Substitutions in a nanobody against the ATP synthase epsilon chain

The target is the ATP synthase epsilon chain of Acidobacterium capsulatum: MAEKKQIQVRLVTPDRILLDVMADAVEVPSKAGYFEAIHGHAPVLAQLWPGEVKVHGATGEGAGQRFLVARGFAEVLPERVTILAEVATTPDKVNHTAAEGLKQHGEELWQQAGDDASKYDAALESIAEAEMLLGSHAQHE

The starting nanobody, numbered sequentially: EVQLVESGGGLVQAGGSLRLSCVASGIIIGKNFMAWYRQPPGNERDWVATIYKERTNYADSVKGRFTVSRDNAKNTLYLQMNSLEPEDTATYYCWDRKRKIWGQGTLVTVSS

All structures and outcomes here are computational predictions, judged at the interface rather than measured.

Predicted binding is impaired by changing the binder's arginine 55 to asparagine and asparagine 57 to alanine. In the starting CDR2, Arg55 forms a salt bridge with the target's Glu107 and rests against Trp110, Leu124 and Ile127. Asn57 hydrogen-bonds to the target's Trp110 backbone and to Tyr120. The variant has no reliable pose, but shortening both side chains plausibly sacrifices these interactions.

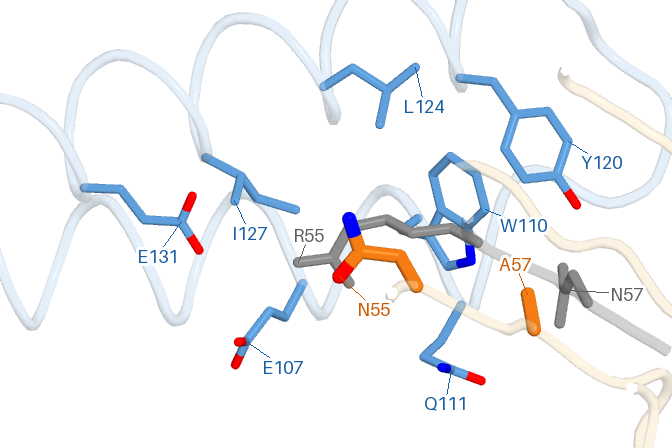
Arginine 55 to asparagine and asparagine 57 to alanine near target Glu107, Trp110 and Tyr120, with old side chains gray, new ones orange and target residues blue. Dashes in these pictures mark polar contacts in a single prediction; some don't hold up in repeat predictions, and the text doesn't count them.

Introducing arginine 55 to asparagine with asparagine 57 to glycine sharply lowers predicted affinity. Again the placement is uncertain. Only position 57 differs from the previous step, so glycine appears costlier than alanine, perhaps because it also loosens the backbone.

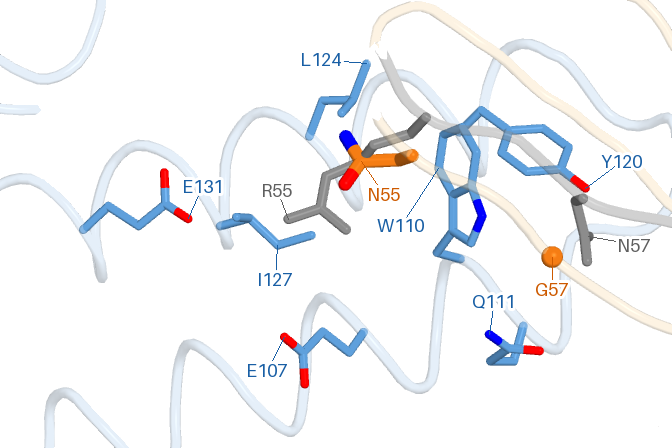
Arginine 55 to asparagine and asparagine 57 to glycine, with target Glu107, Trp110 and Tyr120.

The variant combining phenylalanine 33 to glutamate and asparagine 57 to leucine is likely to bind far less avidly than the best design so far. Phe33, in CDR1, lies against the target's Ala117 and Tyr120. No dependable pose emerges. A charge on that largely nonpolar patch could be responsible, as could the loss of Asn57's amide.

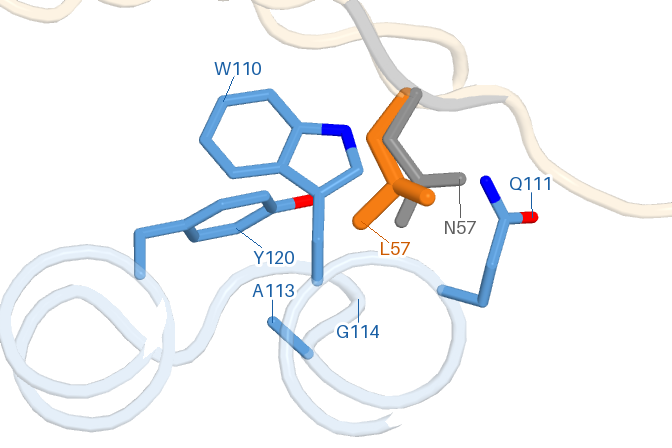
Asparagine 57 to leucine, overlaid on the earlier pose, with target Trp110, Gln111 and Tyr120.

With asparagine 57 to isoleucine alone, the complex is expected to be much less stable. The variant cannot be placed with confidence, but it isolates this position. A branched hydrocarbon side chain cannot make hydrogen bonds, and apparently cannot replace Asn57 between the target's Trp110, Gln111 and Tyr120.

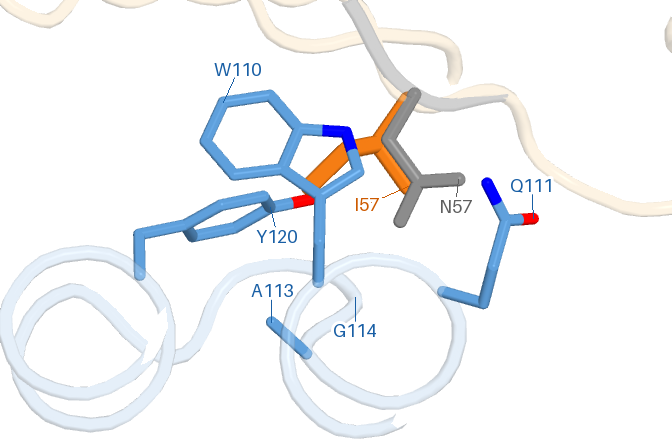
Asparagine 57 to isoleucine, overlaid on the earlier pose, with target Trp110, Gln111 and Tyr120.

For this binder, arginine 55 to lysine is predicted to be roughly neutral. Lys55 keeps the salt bridge to the target's Glu107 and the contact with Trp110, while losing Leu124 and Ile127. This suggests that reaching Glu107 and Trp110 is the main job of the position.

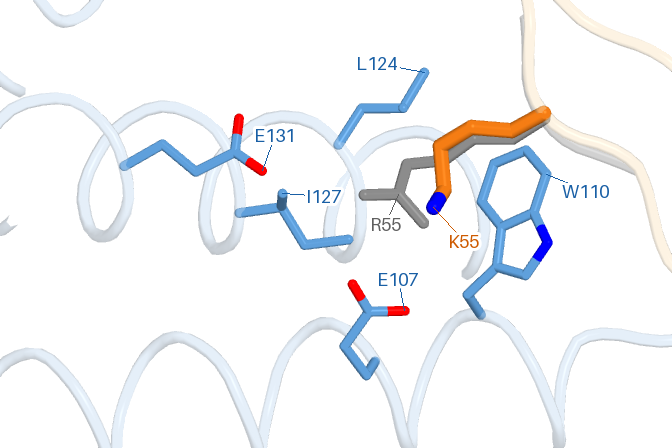
Arginine 55 to lysine, with target Glu107, Trp110, Leu124 and Ile127.

Modelled binding under asparagine 57 to tyrosine is severely impaired, and no trustworthy pose results. Tyrosine can hydrogen-bond, but its hydroxyl sits at the end of a bulky ring. The site beside the target's Trp110 and Tyr120 seems to need a compact polar group.

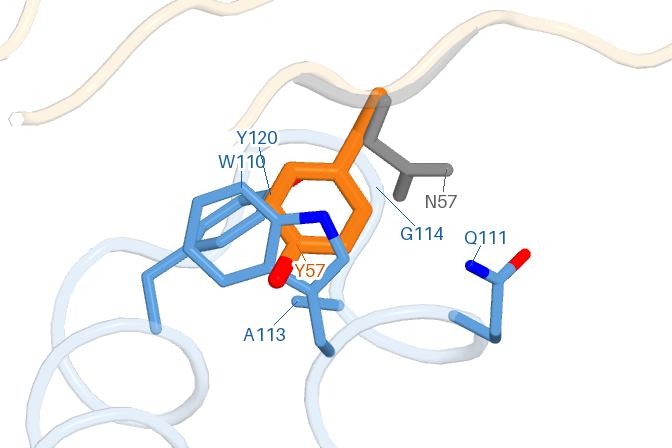
Asparagine 57 to tyrosine, overlaid on the earlier pose, with target Trp110, Gly114 and Tyr120.

Making tyrosine 52 to phenylalanine together with arginine 97 to asparagine lowers predicted affinity. Tyr52, in CDR2, contacts the target's Trp110 and Leu124, while Arg97, in CDR3, touches Ala117 and pairs with Asp121. The new contacts are unresolved. Phenylalanine retains the ring, so the lost charge is the likelier cause, though this step cannot separate the two.

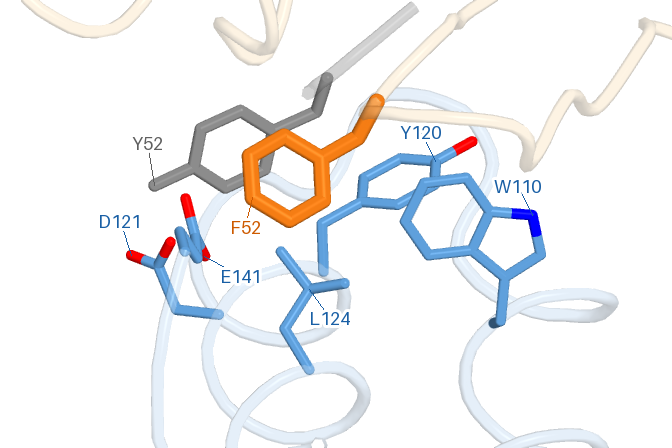
Tyrosine 52 to phenylalanine, with target Trp110, Tyr120 and Leu124.

A variant carrying asparagine 57 to glycine and arginine 97 to proline is expected to bind much more weakly than the best design so far. It has no convincing placement. Neither replacement can supply the original side chain's polar interactions, and proline may also distort CDR3.

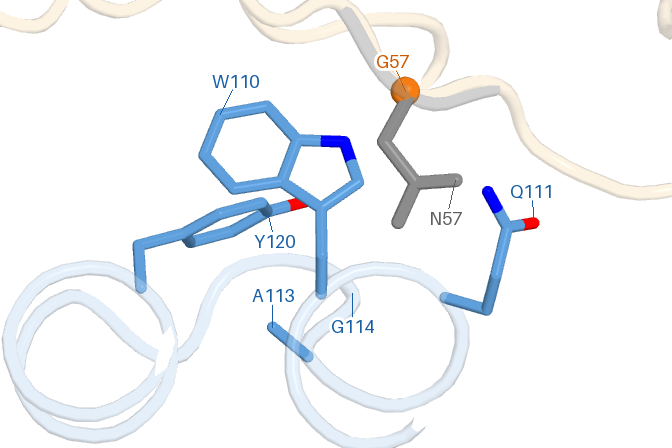
Asparagine 57 to glycine, overlaid on the earlier pose, with target Trp110, Gln111 and Tyr120.

If the binder acquires phenylalanine 33 to leucine, the complex is predicted to be more stable. Leu33 stays against the target's Tyr120 and gives up Ala117, which does not itself explain the gain. The smaller residue may let its neighbors settle differently: the binder's Thr50 now hydrogen-bonds to Tyr120 instead of the Gly114 backbone, and Arg55 also reaches Glu131. Leu33 is carried forward.

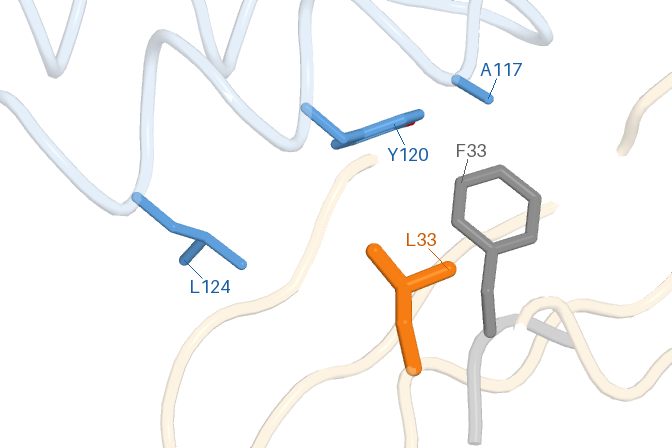
Phenylalanine 33 to leucine, with target Ala117, Tyr120 and Leu124.

Threonine 50 to methionine with tyrosine 52 to methionine makes little difference to predicted binding. In CDR2, Met50 loses threonine's hydrogen bond to the target's Tyr120 and its contact with Trp110, lying instead against Asp115 and Tyr120. Met52 covers Trp110 and Leu124 as tyrosine did, so a ring appears dispensable there. The binder's Asn57 gains a hydrogen bond to the Gln111 backbone. Neither substitution is kept.

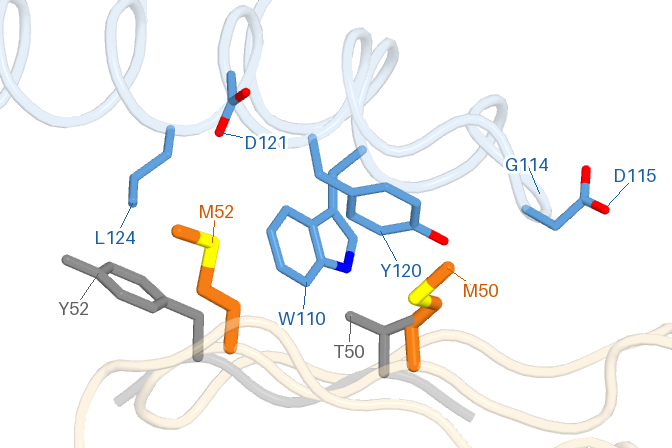
Threonine 50 and tyrosine 52 to methionine, with target Trp110, Asp115, Tyr120 and Leu124.

Predicted binding suffers heavily under tyrosine 52 to aspartate and arginine 55 to glutamine. With no reliable pose, the explanation is tentative. Aspartate would put a charge against the target's nonpolar Trp110 and Leu124, and glutamine cannot maintain the salt bridges to Glu107 and Glu131.

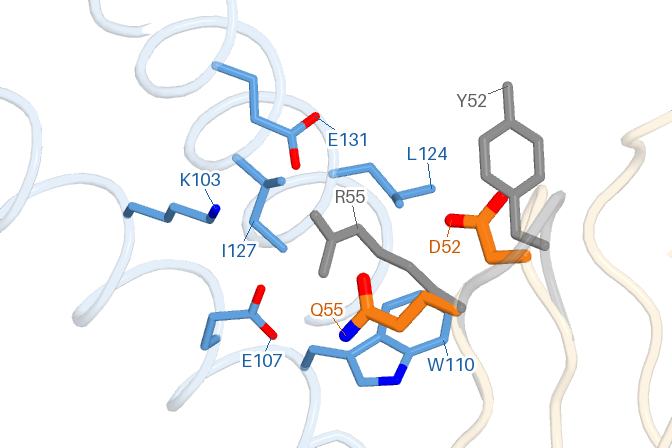
Tyrosine 52 to aspartate and arginine 55 to glutamine, overlaid on the earlier pose, with target Glu107, Trp110 and Leu124.

Introducing arginine 55 to glutamate and arginine 97 to phenylalanine greatly reduces computed affinity. The variant's position is uncertain. Both arginines face acidic target residues, so Glu55 would probably be repelled by Glu107 and Glu131, while Phe97 would leave Asp121 without its partner.

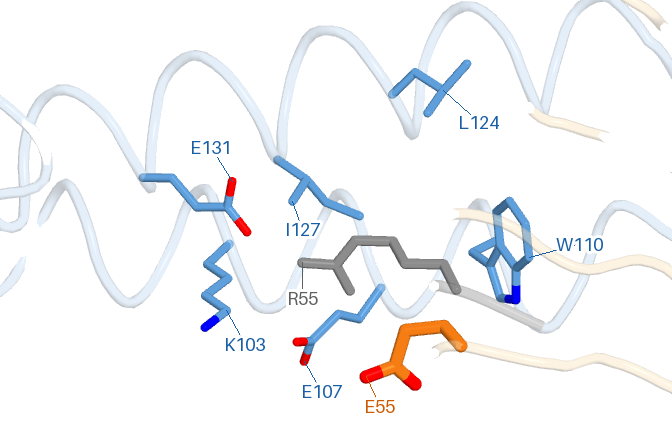
Arginine 55 to glutamate, with target Glu107, Trp110 and Glu131.

The arginine 55 to tyrosine variant is likely to bind about as well as the best design so far. Tyr55 hydrogen-bonds to the target's Glu107 and keeps contact with Trp110 and Ile127, so a positive charge seems optional here. The binder's Lys53 takes over the pairing with Glu131, although its Glu54 comes close to that same acid, and Leu33 reaches Leu124. Arg55 stays for now.

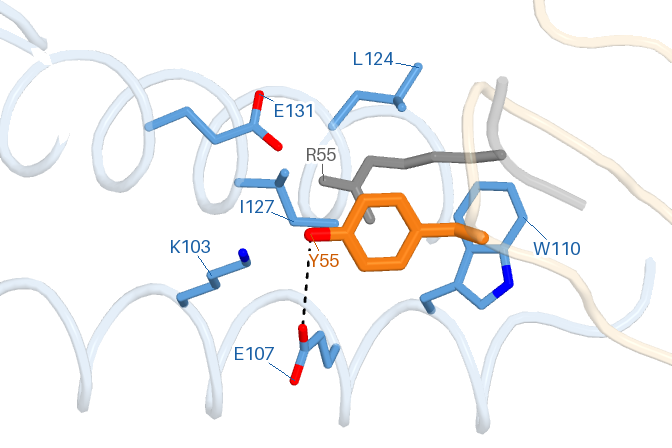
Arginine 55 to tyrosine, with target Glu107, Trp110, Ile127 and Glu131.

With tyrosine 52 to proline and arginine 55 to asparagine, the modelled complex becomes far less stable. No credible pose is found. Proline could bend CDR2, and both replacements are probably too short to cover the target's Trp110 as before.

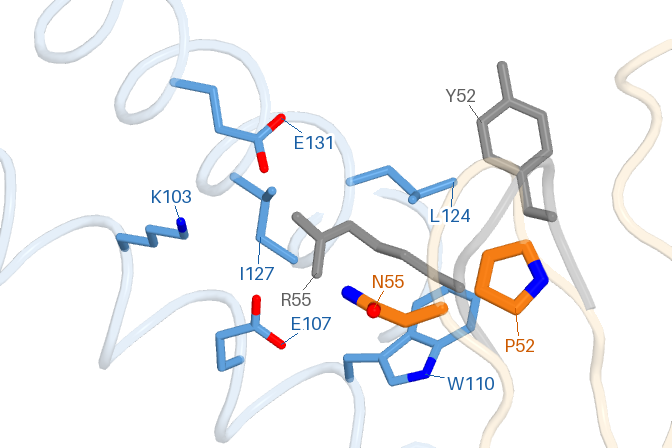
Tyrosine 52 to proline and arginine 55 to asparagine, overlaid on the earlier pose, with target Glu107, Trp110 and Leu124.

Pairing tyrosine 52 to asparagine with arginine 55 to tyrosine strongly hinders predicted binding. The contacts cannot be established, but Tyr55 alone is tolerated in this same background, which points to Asn52. A small polar side chain seems a poor match for the target's Trp110 and Leu124.

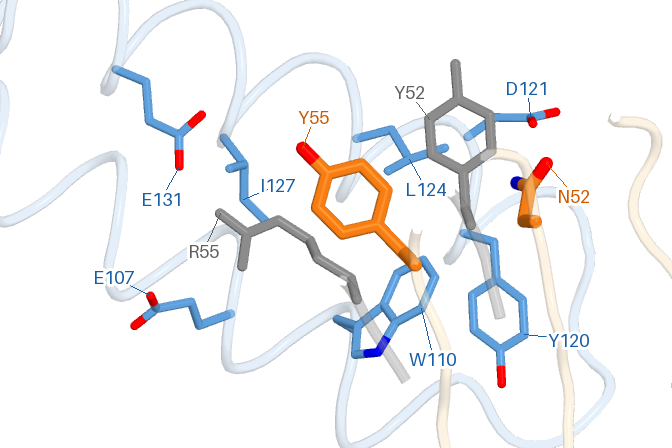
Tyrosine 52 to asparagine and arginine 55 to tyrosine, with target Glu107, Trp110 and Leu124.

Predicted binding is improved by threonine 50 to methionine with tyrosine 52 to tryptophan. Met50 rests on the target's Tyr120, and Trp52 extends beyond Trp110 and Leu124 to Ile127. Since the double methionine variant is neutral, the broader indole ring probably supplies the advantage, at least alongside Met50. The binder's Lys53 gains a salt bridge to Glu131, while Arg55 approaches the target's like-charged Lys103. Both substitutions are carried forward.

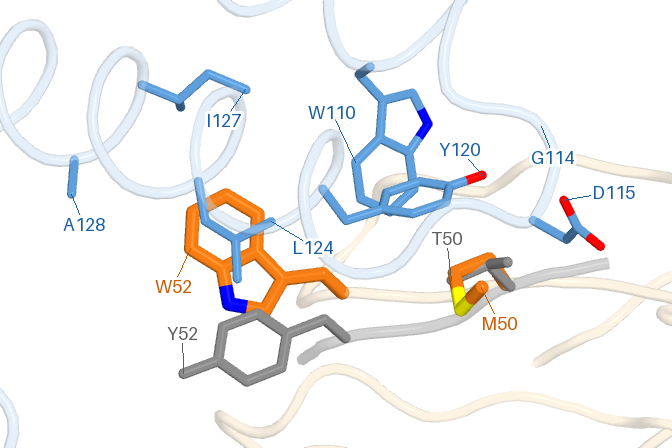
Threonine 50 to methionine and tyrosine 52 to tryptophan, with target Trp110, Tyr120, Leu124 and Ile127.

Adding lysine 53 to arginine and arginine 55 to tyrosine raises predicted affinity. Arg53, in CDR2, preserves the salt bridge to the target's Glu131. Tyr55 trades arginine's salt bridges for a hydrogen bond to Glu107, still touches Trp110 and Ile127, and removes the positive charge near Lys103. That relief may contribute, but neither substitution is tested alone in this background. Both are kept.

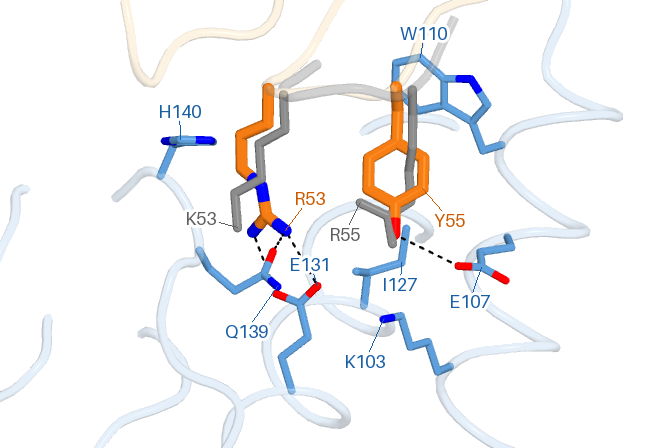
Lysine 53 to arginine and arginine 55 to tyrosine, with target Lys103, Glu107, Trp110 and Glu131.

The best design overall carries Leu33, Met50, Trp52, Arg53 and Tyr55. It is predicted to bind far better than the start, with moderate confidence in the interface: EVQLVESGGGLVQAGGSLRLSCVASGIIIGKNLMAWYRQPPGNERDWVAMIWREYTNYADSVKGRFTVSRDNAKNTLYLQMNSLEPEDTATYYCWDRKRKIWGQGTLVTVSS

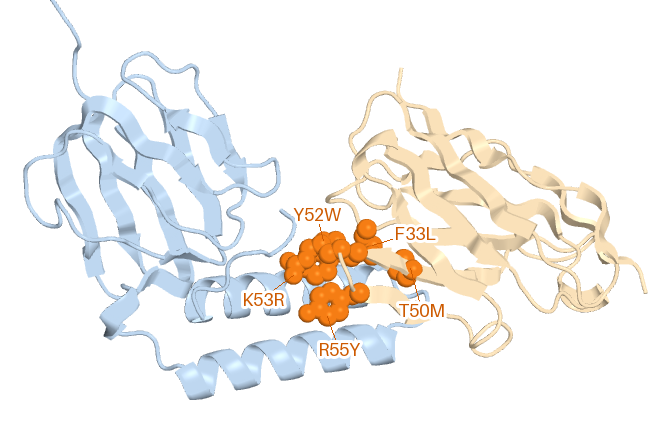
The final complex, with the target pale blue, the binder pale orange and side chains that differ from the start as orange spheres.

The predictions favor a binder that covers the target's helical patch of Trp110, Tyr120, Leu124 and Ile127 with nonpolar side chains and meets the surrounding acids with positive charges or hydrogen bonds. Leucine is preferred to phenylalanine at binder position 33, methionine is accommodated at 50, and 52 needs a large hydrophobic residue, with tryptophan the best tried. Position 55 suits a side chain that reaches both Glu107 and Trp110, whether arginine, lysine or tyrosine, and a basic residue at 53 pairs with Glu131.

They also favor keeping Asn57 for its hydrogen bonds to Trp110 and Tyr120, since every variant replacing it loses predicted affinity. Arg97 opposite Asp121 looks worth keeping too, although it is only ever changed alongside another residue. Framework Trp47, against the target's Gly114 and Asp115, remains untested, as does Glu54, which still sits near the like-charged Glu131. The choices to avoid, mostly on the evidence of paired substitutions, are acids at 33, 52 or 55, amides at 52 or 55, and proline at 52 or 97.